# Reading a minibinder's interface with a YkgJ family protein

The starting design is a 65-residue minibinder that lays its first helix against a largely hydrophobic patch on a YkgJ family cysteine cluster protein.

Target: MSLPLLPERTCGGCVECCRVIPLDLPELAKPTGELCGYCVDGAGCSVHAIRPQTCRVWFCLWRAVELSDDWRPDRSGVIVRPDGVENGVITLYVLRRSDFLTGMDFFVTVAGWIAEGIEVALSVPGPVGTYPARAIVTDWLRPAIEDGDPEDFLARVLASLDRLEQHDFQPDGITARYAVA

Starting design: NRAREVVDRFTLNFLRLVAKRILSIEYDPETGDYRVVVELLDGSTFTYDFPEEALRELIEIMRAK

Co-folded model of the target and the binder:
Amino acid sequence: MSLPLLPERTCGGCVECCRVIPLDLPELAKPTGELCGYCVDGAGCSVHAIRPQTCRVWFCLWRAVELSDDWRPDRSGVIVRPDGVENGVITLYVLRRSDFLTGMDFFVTVAGWIAEGIEVALSVPGPVGTYPARAIVTDWLRPAIEDGDPEDFLARVLASLDRLEQHDFQPDGITARYAVA
Amino acid sequence: NRAREVVDRFTLNFLRLVAKRILSIEYDPETGDYRVVVELLDGSTFTYDFPEEALRELIEIMRAK
């Protein structure tokens, strides 16, 4: 990742990325969606100083962009990730539906990204050990933003999430390898 | 700035639905914007930087409530 981290933005007690990142290490095979054995909700990673390279290069955008503190994933239920930062796509990993998704902070921030020409995707998790579903929603959401219609914006977000949740979830690489054996 | 105007309009229309009262307005001479803190109907607060024209519209919205 090429974005610099903000110095005062530490993960604190948030371990949501430790939940979503699959790990395929000699002594640790952790599927997508399962919390890493070295992490505890509210306490962080017990092996932070020697964490694997996958964990060193992975970070949520909340640590790199001046989003409000409510955007921290353990509070919002949303992980924000730049997918191919050079390609201009921001993916919102909606880990759970919460009041945050109906709030002004979420709506205004996402509307701002789309209005600035940044592509936005939504993602929802499947069962543990499956890849999440993902869809670019920029063109779908844009009319509500341009019309200045936050109720339509919410309806469009919820419709996208409902469709993504009907996805035929596929095993991640780790889970698929063990199933074939 | 087209993107700014779109977001300002979207924000104002959202505040028309959920704003309870303006808590503070503070001018930022470096940007020329006004930082406004608004209390929402659910008791939370929302902070946004408006240019003068959009702030005047917000004041009109709040007067209509």

The binder's Phe10 and Phe14 sit in the middle of that helix, both touching target Phe107 and Pro150. Binder Asn13 hydrogen-bonds to the backbone of target Gly148, while Leu40, Phe46 and Tyr48, on the binder's strands, cover target Met104 and Val108.

All structures and binding changes here are computed, not measured, and reflect how a model rates each variant's interface. Each candidate is compared with the reference, the best design so far.

## 1. L15R

Binder Leu15, in the first helix, packs against target Met104. What happens when it becomes arginine?

Prediction: The candidate ranks lower, and no reliable pose emerges. A charged group is probably a poor partner for the greasy methionine. Leu15 stays.

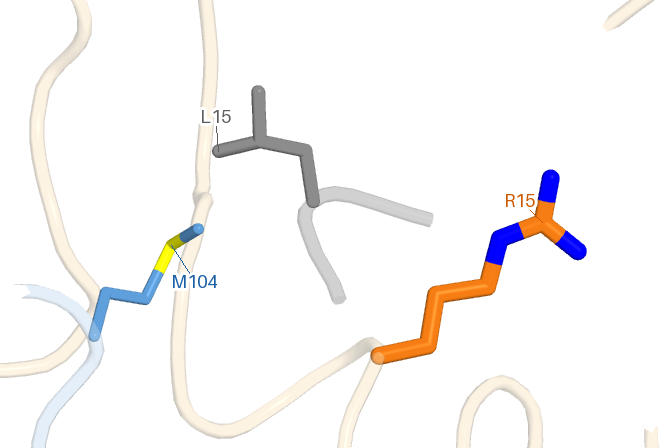
L15R beside target Met104, overlaid on the earlier pose, with the old side chain gray, the new one orange and target residues blue. In every panel, a dashed line is a polar contact in that particular model; the description keeps to bonds found in a majority of the models.

## 2. F14L

Binder Phe14 touches target Gly103, Met104, Phe107 and Pro150. How does the smaller leucine compare?

Prediction: The substitution is predicted to be beneficial, and this candidate becomes the reference. Leu14 gives up Gly103 but keeps the other three partners, so it may fill the hydrophobic space more comfortably than a rigid ring.

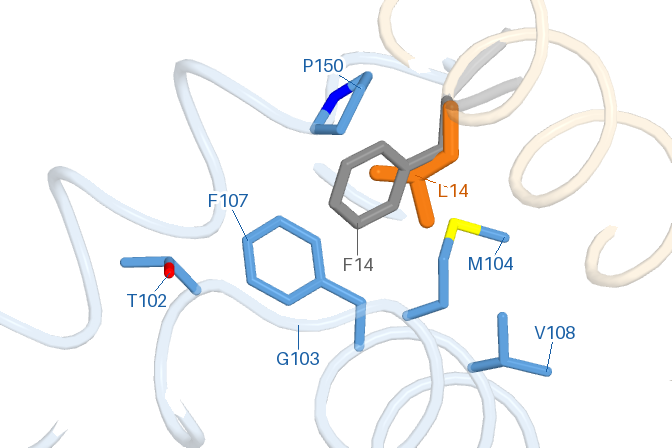
F14L with target Met104, Phe107, Pro150 and their neighbors.

## 3. I59R

Binder Ile59, in the second helix, has no lasting contact with the target. Does arginine here matter?

Prediction: The change is predicted to be neutral and is not kept. Arg59 also stays clear of the target, which likely explains the indifference.

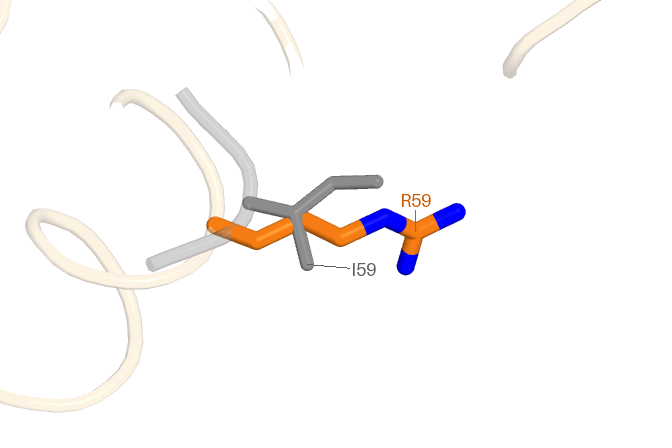
I59R, with no target residue near enough to draw.

## 4. A3E

Near the start of the first helix, binder Ala3 rests on target Ala115. What does glutamate do here?

Prediction: A weaker binder is expected, so alanine remains. Glu3 still touches Ala115, but its negative charge may be repelled by the adjacent target Glu116.

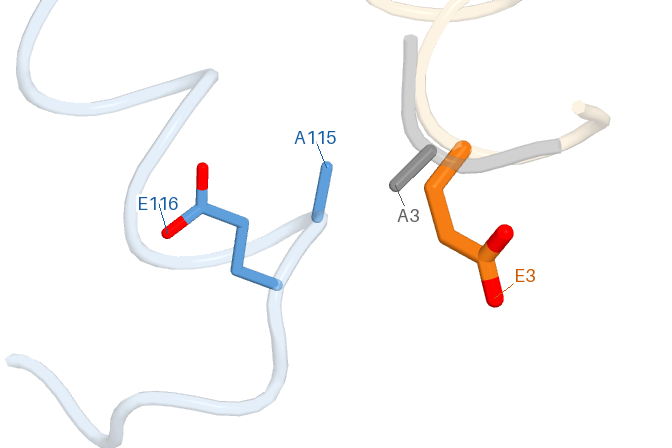
A3E near target Ala115 and Glu116.

## 5. L14I

Binder Leu14 lies against target Met104, Phe107 and Pro150. How does its isomer fare?

Prediction: Isoleucine ranks lower, and Leu14 stays. The partners are identical, so they do not explain the drop. Branching next to the backbone may suit the helix or the pocket less well.

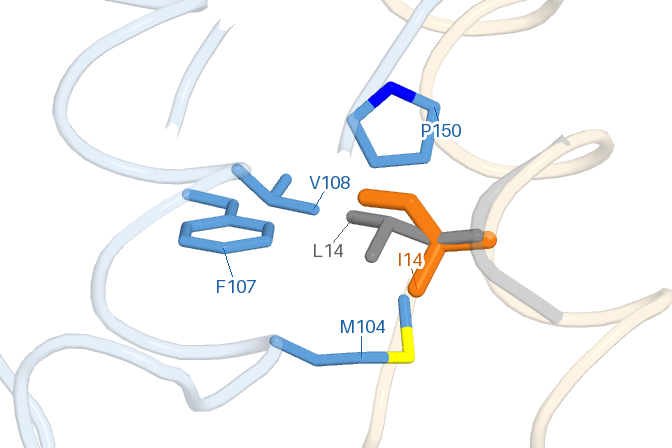
L14I among target Met104, Phe107, Val108 and Pro150.

## 6. V18R

Binder Val18, late in the first helix, packs on target Met104. What follows from arginine at this position?

Prediction: V18R is predicted to stabilize the complex and joins F14L in the reference. Arg18 hydrogen-bonds to the backbone of target Thr102. Its length probably lets it reach a polar group at the rim of the patch, where valine offers no such bond.

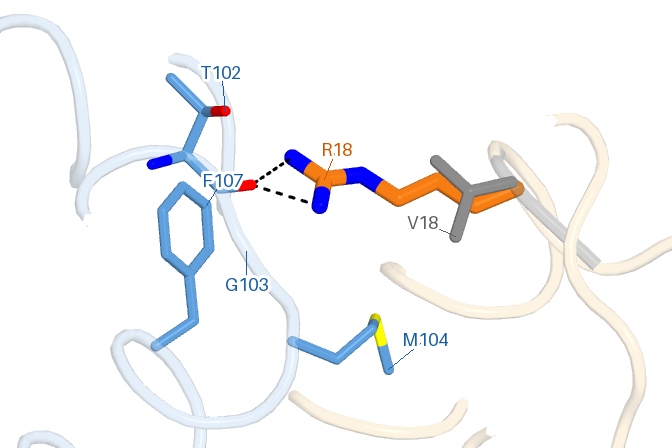
V18R with target Thr102, Gly103, Met104 and Phe107.

## 7. R18Q

Binder Arg18 bonds to the backbone of target Thr102. What is the effect of glutamine, another hydrogen-bond donor?

Prediction: This candidate ranks far lower and cannot be placed with confidence. Shorter and uncharged, glutamine may be unable to reproduce the bond. Arg18 is retained.

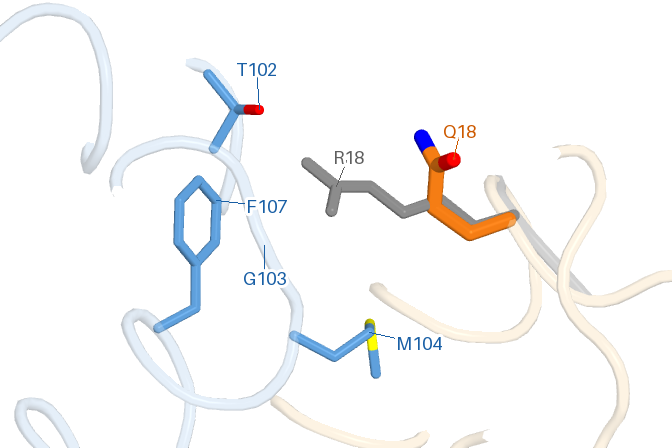
R18Q overlaid on the earlier pose, near target Thr102, Gly103, Met104 and Phe107.

## 8. R18W

How does tryptophan compare with binder Arg18 and its bond to target Thr102?

Prediction: The substitution is predicted to be highly damaging and is dropped. Trp18 packs on target Thr102, Gly103, Met104 and Phe107 but lacks the hydrogen bond. Broader contact apparently does not replace that polar anchor.

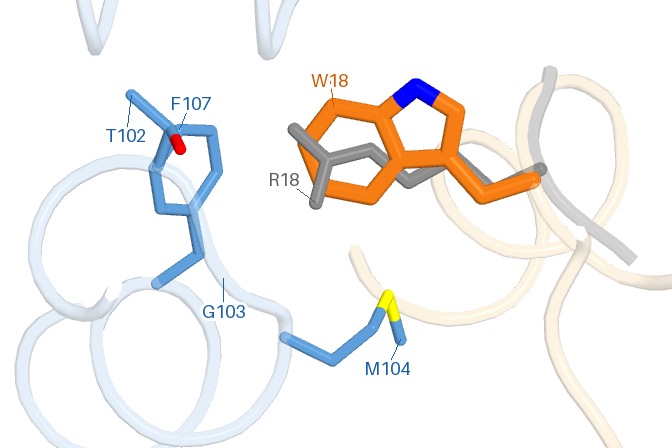
R18W with target Thr102, Gly103, Met104 and Phe107.

## 9. F10Y+L14H

Binder Phe10 nestles among target Phe107, Ala111, Ile145, Gly148, Pro150 and Phe153, while Leu14 meets target Met104, Phe107 and Pro150. What if they become tyrosine and histidine?

Prediction: The pair is expected to give a much weaker binder, with no trustworthy pose, and neither is kept. Both put polar groups into hydrophobic surroundings, a plausible cost, though their separate effects are unknown.

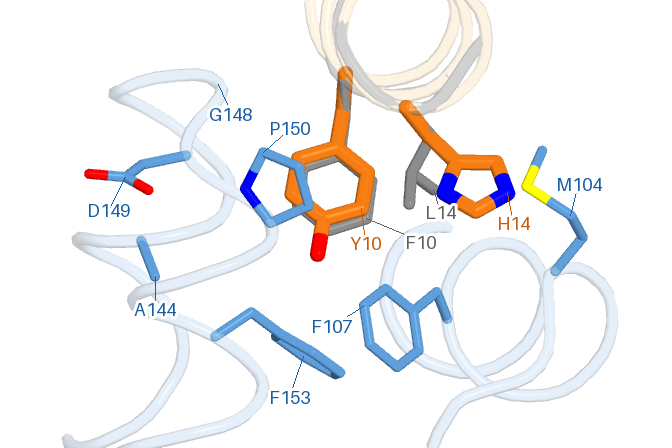
F10Y+L14H overlaid on the earlier pose, with target residues including Met104, Phe107, Pro150 and Phe153.

## 10. R18Y

Tyrosine offers both a ring and a hydroxyl. How does it do in place of binder Arg18, the partner of target Thr102?

Prediction: It ranks far lower, leaving the reference unchanged. Tyr18 only grazes target Met104 and makes no bond to Thr102. Binder Arg9 gains a hydrogen bond to the backbone of target Glu146, but this seems not to compensate.

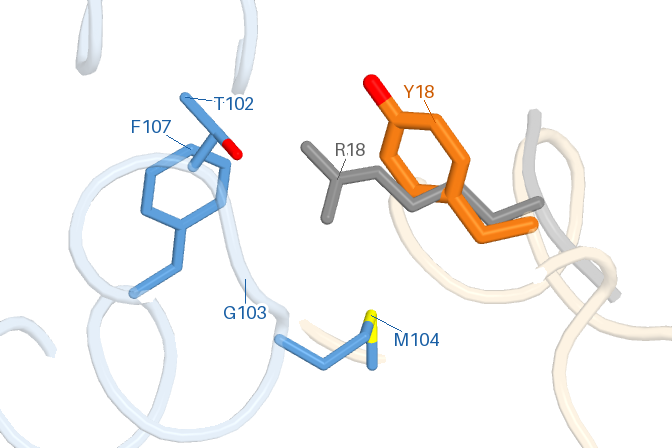
R18Y near target Thr102, Gly103, Met104 and Phe107.

## 11. F10M

Binder Phe10 fills the pocket lined by target Phe107, Ile145 and Phe153. What does methionine, also hydrophobic, do there?

Prediction: F10M is predicted to be strongly deleterious, and the model finds no convincing pose. The pocket probably needs a flat, nonpolar ring, which a flexible chain cannot mimic. Phe10 stays.

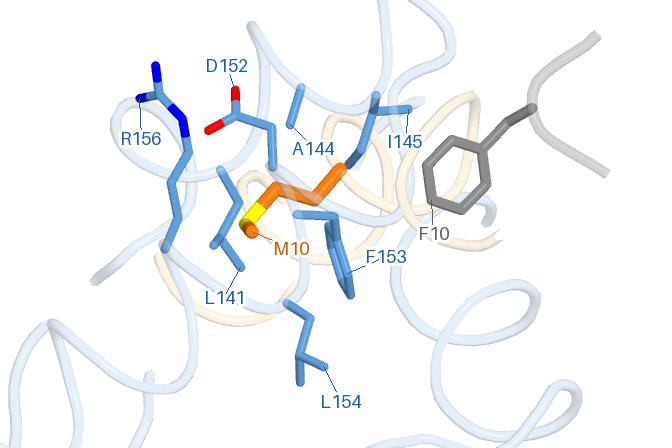
F10M overlaid on the earlier pose, with target residues including Ala144, Ile145 and Phe153.

## 12. L14M

Binder Leu14 contacts target Met104, Phe107 and Pro150. How does an unbranched methionine compare?

Prediction: The change is predicted to destabilize the complex greatly and is set aside. Met14 keeps the same partners, but the binder shifts on the target. Leucine's compact shape may seat the helix better.

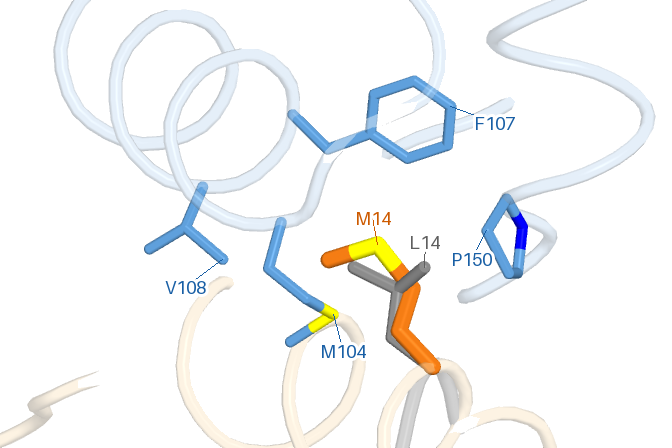
L14M among target Met104, Phe107, Val108 and Pro150.

## 13. P29E+Y48R

Binder Pro29 lies in a loop without steady target contact, and Tyr48, on the third strand, packs on target Val108. What do glutamate and arginine do together?

Prediction: The pair is predicted to be advantageous, and both enter the reference. Glu29 makes no steady contact, Arg48 only brushes Val108, and binder Arg9 gains a hydrogen bond to the backbone of target Glu146. Added positive charge might suit this acidic target, but neither substitution can be credited alone.

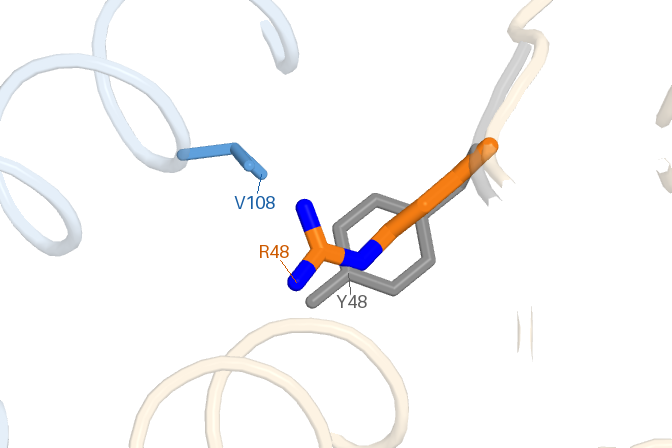
Y48R beside target Val108.

## 14. T11D

Binder Thr11, midway along the first helix, packs on target Val108. What is the effect of aspartate?

Prediction: A far weaker binder is expected, so Thr11 remains. Asp11 still meets Val108, likely burying a charge against a nonpolar side chain. Elsewhere, binder Leu40 gains packing on target Met104, and binder Ala3 loses its contact with target Glu116.

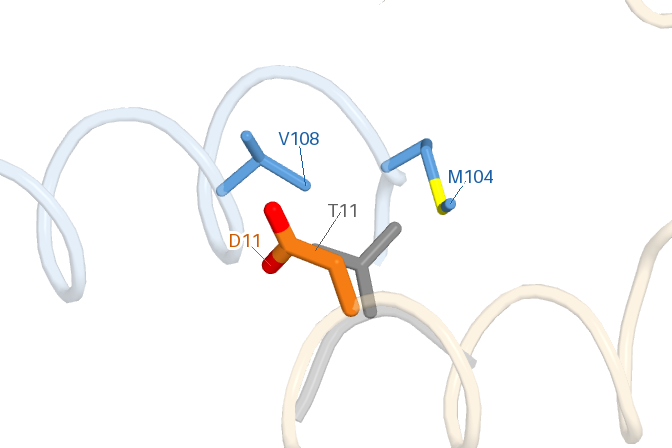
T11D with target Met104 and Val108.

## 15. V7A+L40I

In the current reference, binder Val7 in the first helix skims target Val108, Ala111, Gly112 and Ala115, and Leu40 on the second strand skims target Met104. How do alanine and isoleucine fare?

Prediction: The pair is predicted to be tolerated, ranking about level, and is not adopted. Ala7 only grazes Gly112, while Ile40 packs on Met104. Binder Val6 picks up target Ala115 and Glu146, and binder Leu17 loses target Glu151. These small gains and losses may cancel.

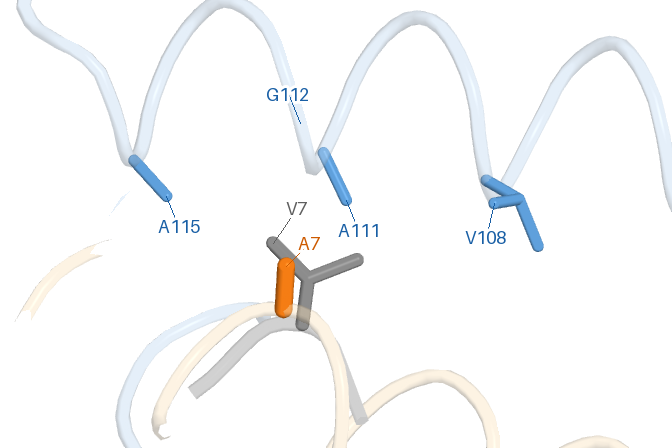
V7A near target Val108, Ala111, Gly112 and Ala115.

## 16. L14M

With P29E+Y48R in the reference, binder Leu14 still touches target Met104, Phe107 and Pro150. How does methionine do in this background?

Prediction: It ranks lower, though less severely than before, and Leu14 stays. The partners are again unchanged, suggesting that shape matters more than which residues are touched.

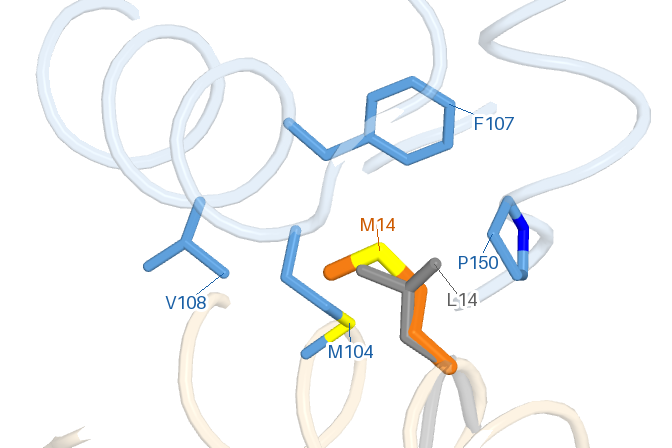
L14M with target Met104, Phe107, Val108 and Pro150.

## What this target wants

The best design is candidate 13, which carries F14L+V18R+P29E+Y48R. It ranks far higher than the start, and its interface is modelled with confidence.

Final design: NRAREVVDRFTLNLLRLRAKRILSIEYDEETGDYRVVVELLDGSTFTRDFPEEALRELIEIMRAK

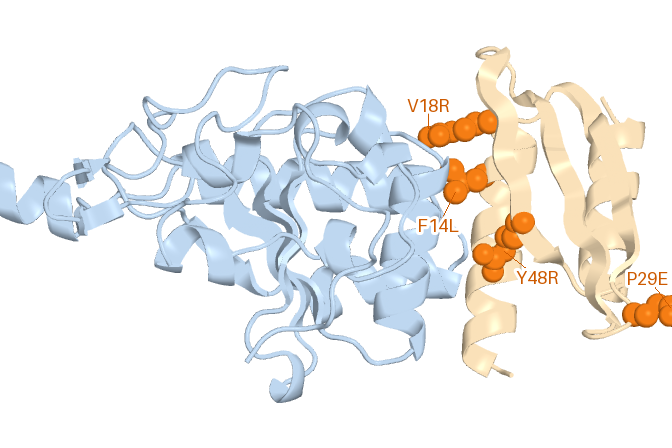
The final complex, with the target pale blue, the binder pale orange and side chains that differ from the start as orange spheres.

The predictions favor a helix with a closely fitted hydrophobic center. Binder position 10 favors phenylalanine, in the pocket formed by target Phe107, Ile145 and Phe153. Position 14 prefers leucine to phenylalanine, isoleucine or methionine. Binder Thr11, Leu15 and Phe46 complete the cover over target Met104 and Val108.

Around that center, the modelled interface relies on hydrogen bonds to the target's backbone: binder Arg18 to Thr102, Asn13 to Gly148 and Arg9 to Glu146. Only position 18 is tested directly, and there arginine outranks valine, glutamine, tryptophan and tyrosine. Position 59, and positions 7 and 40 as a pair, appear more forgiving.

The predictions argue against aspartate at 11 or arginine at 15, where the target is nonpolar, against glutamate at 3 near target Glu116, and against making positions 10 and 14 more polar together.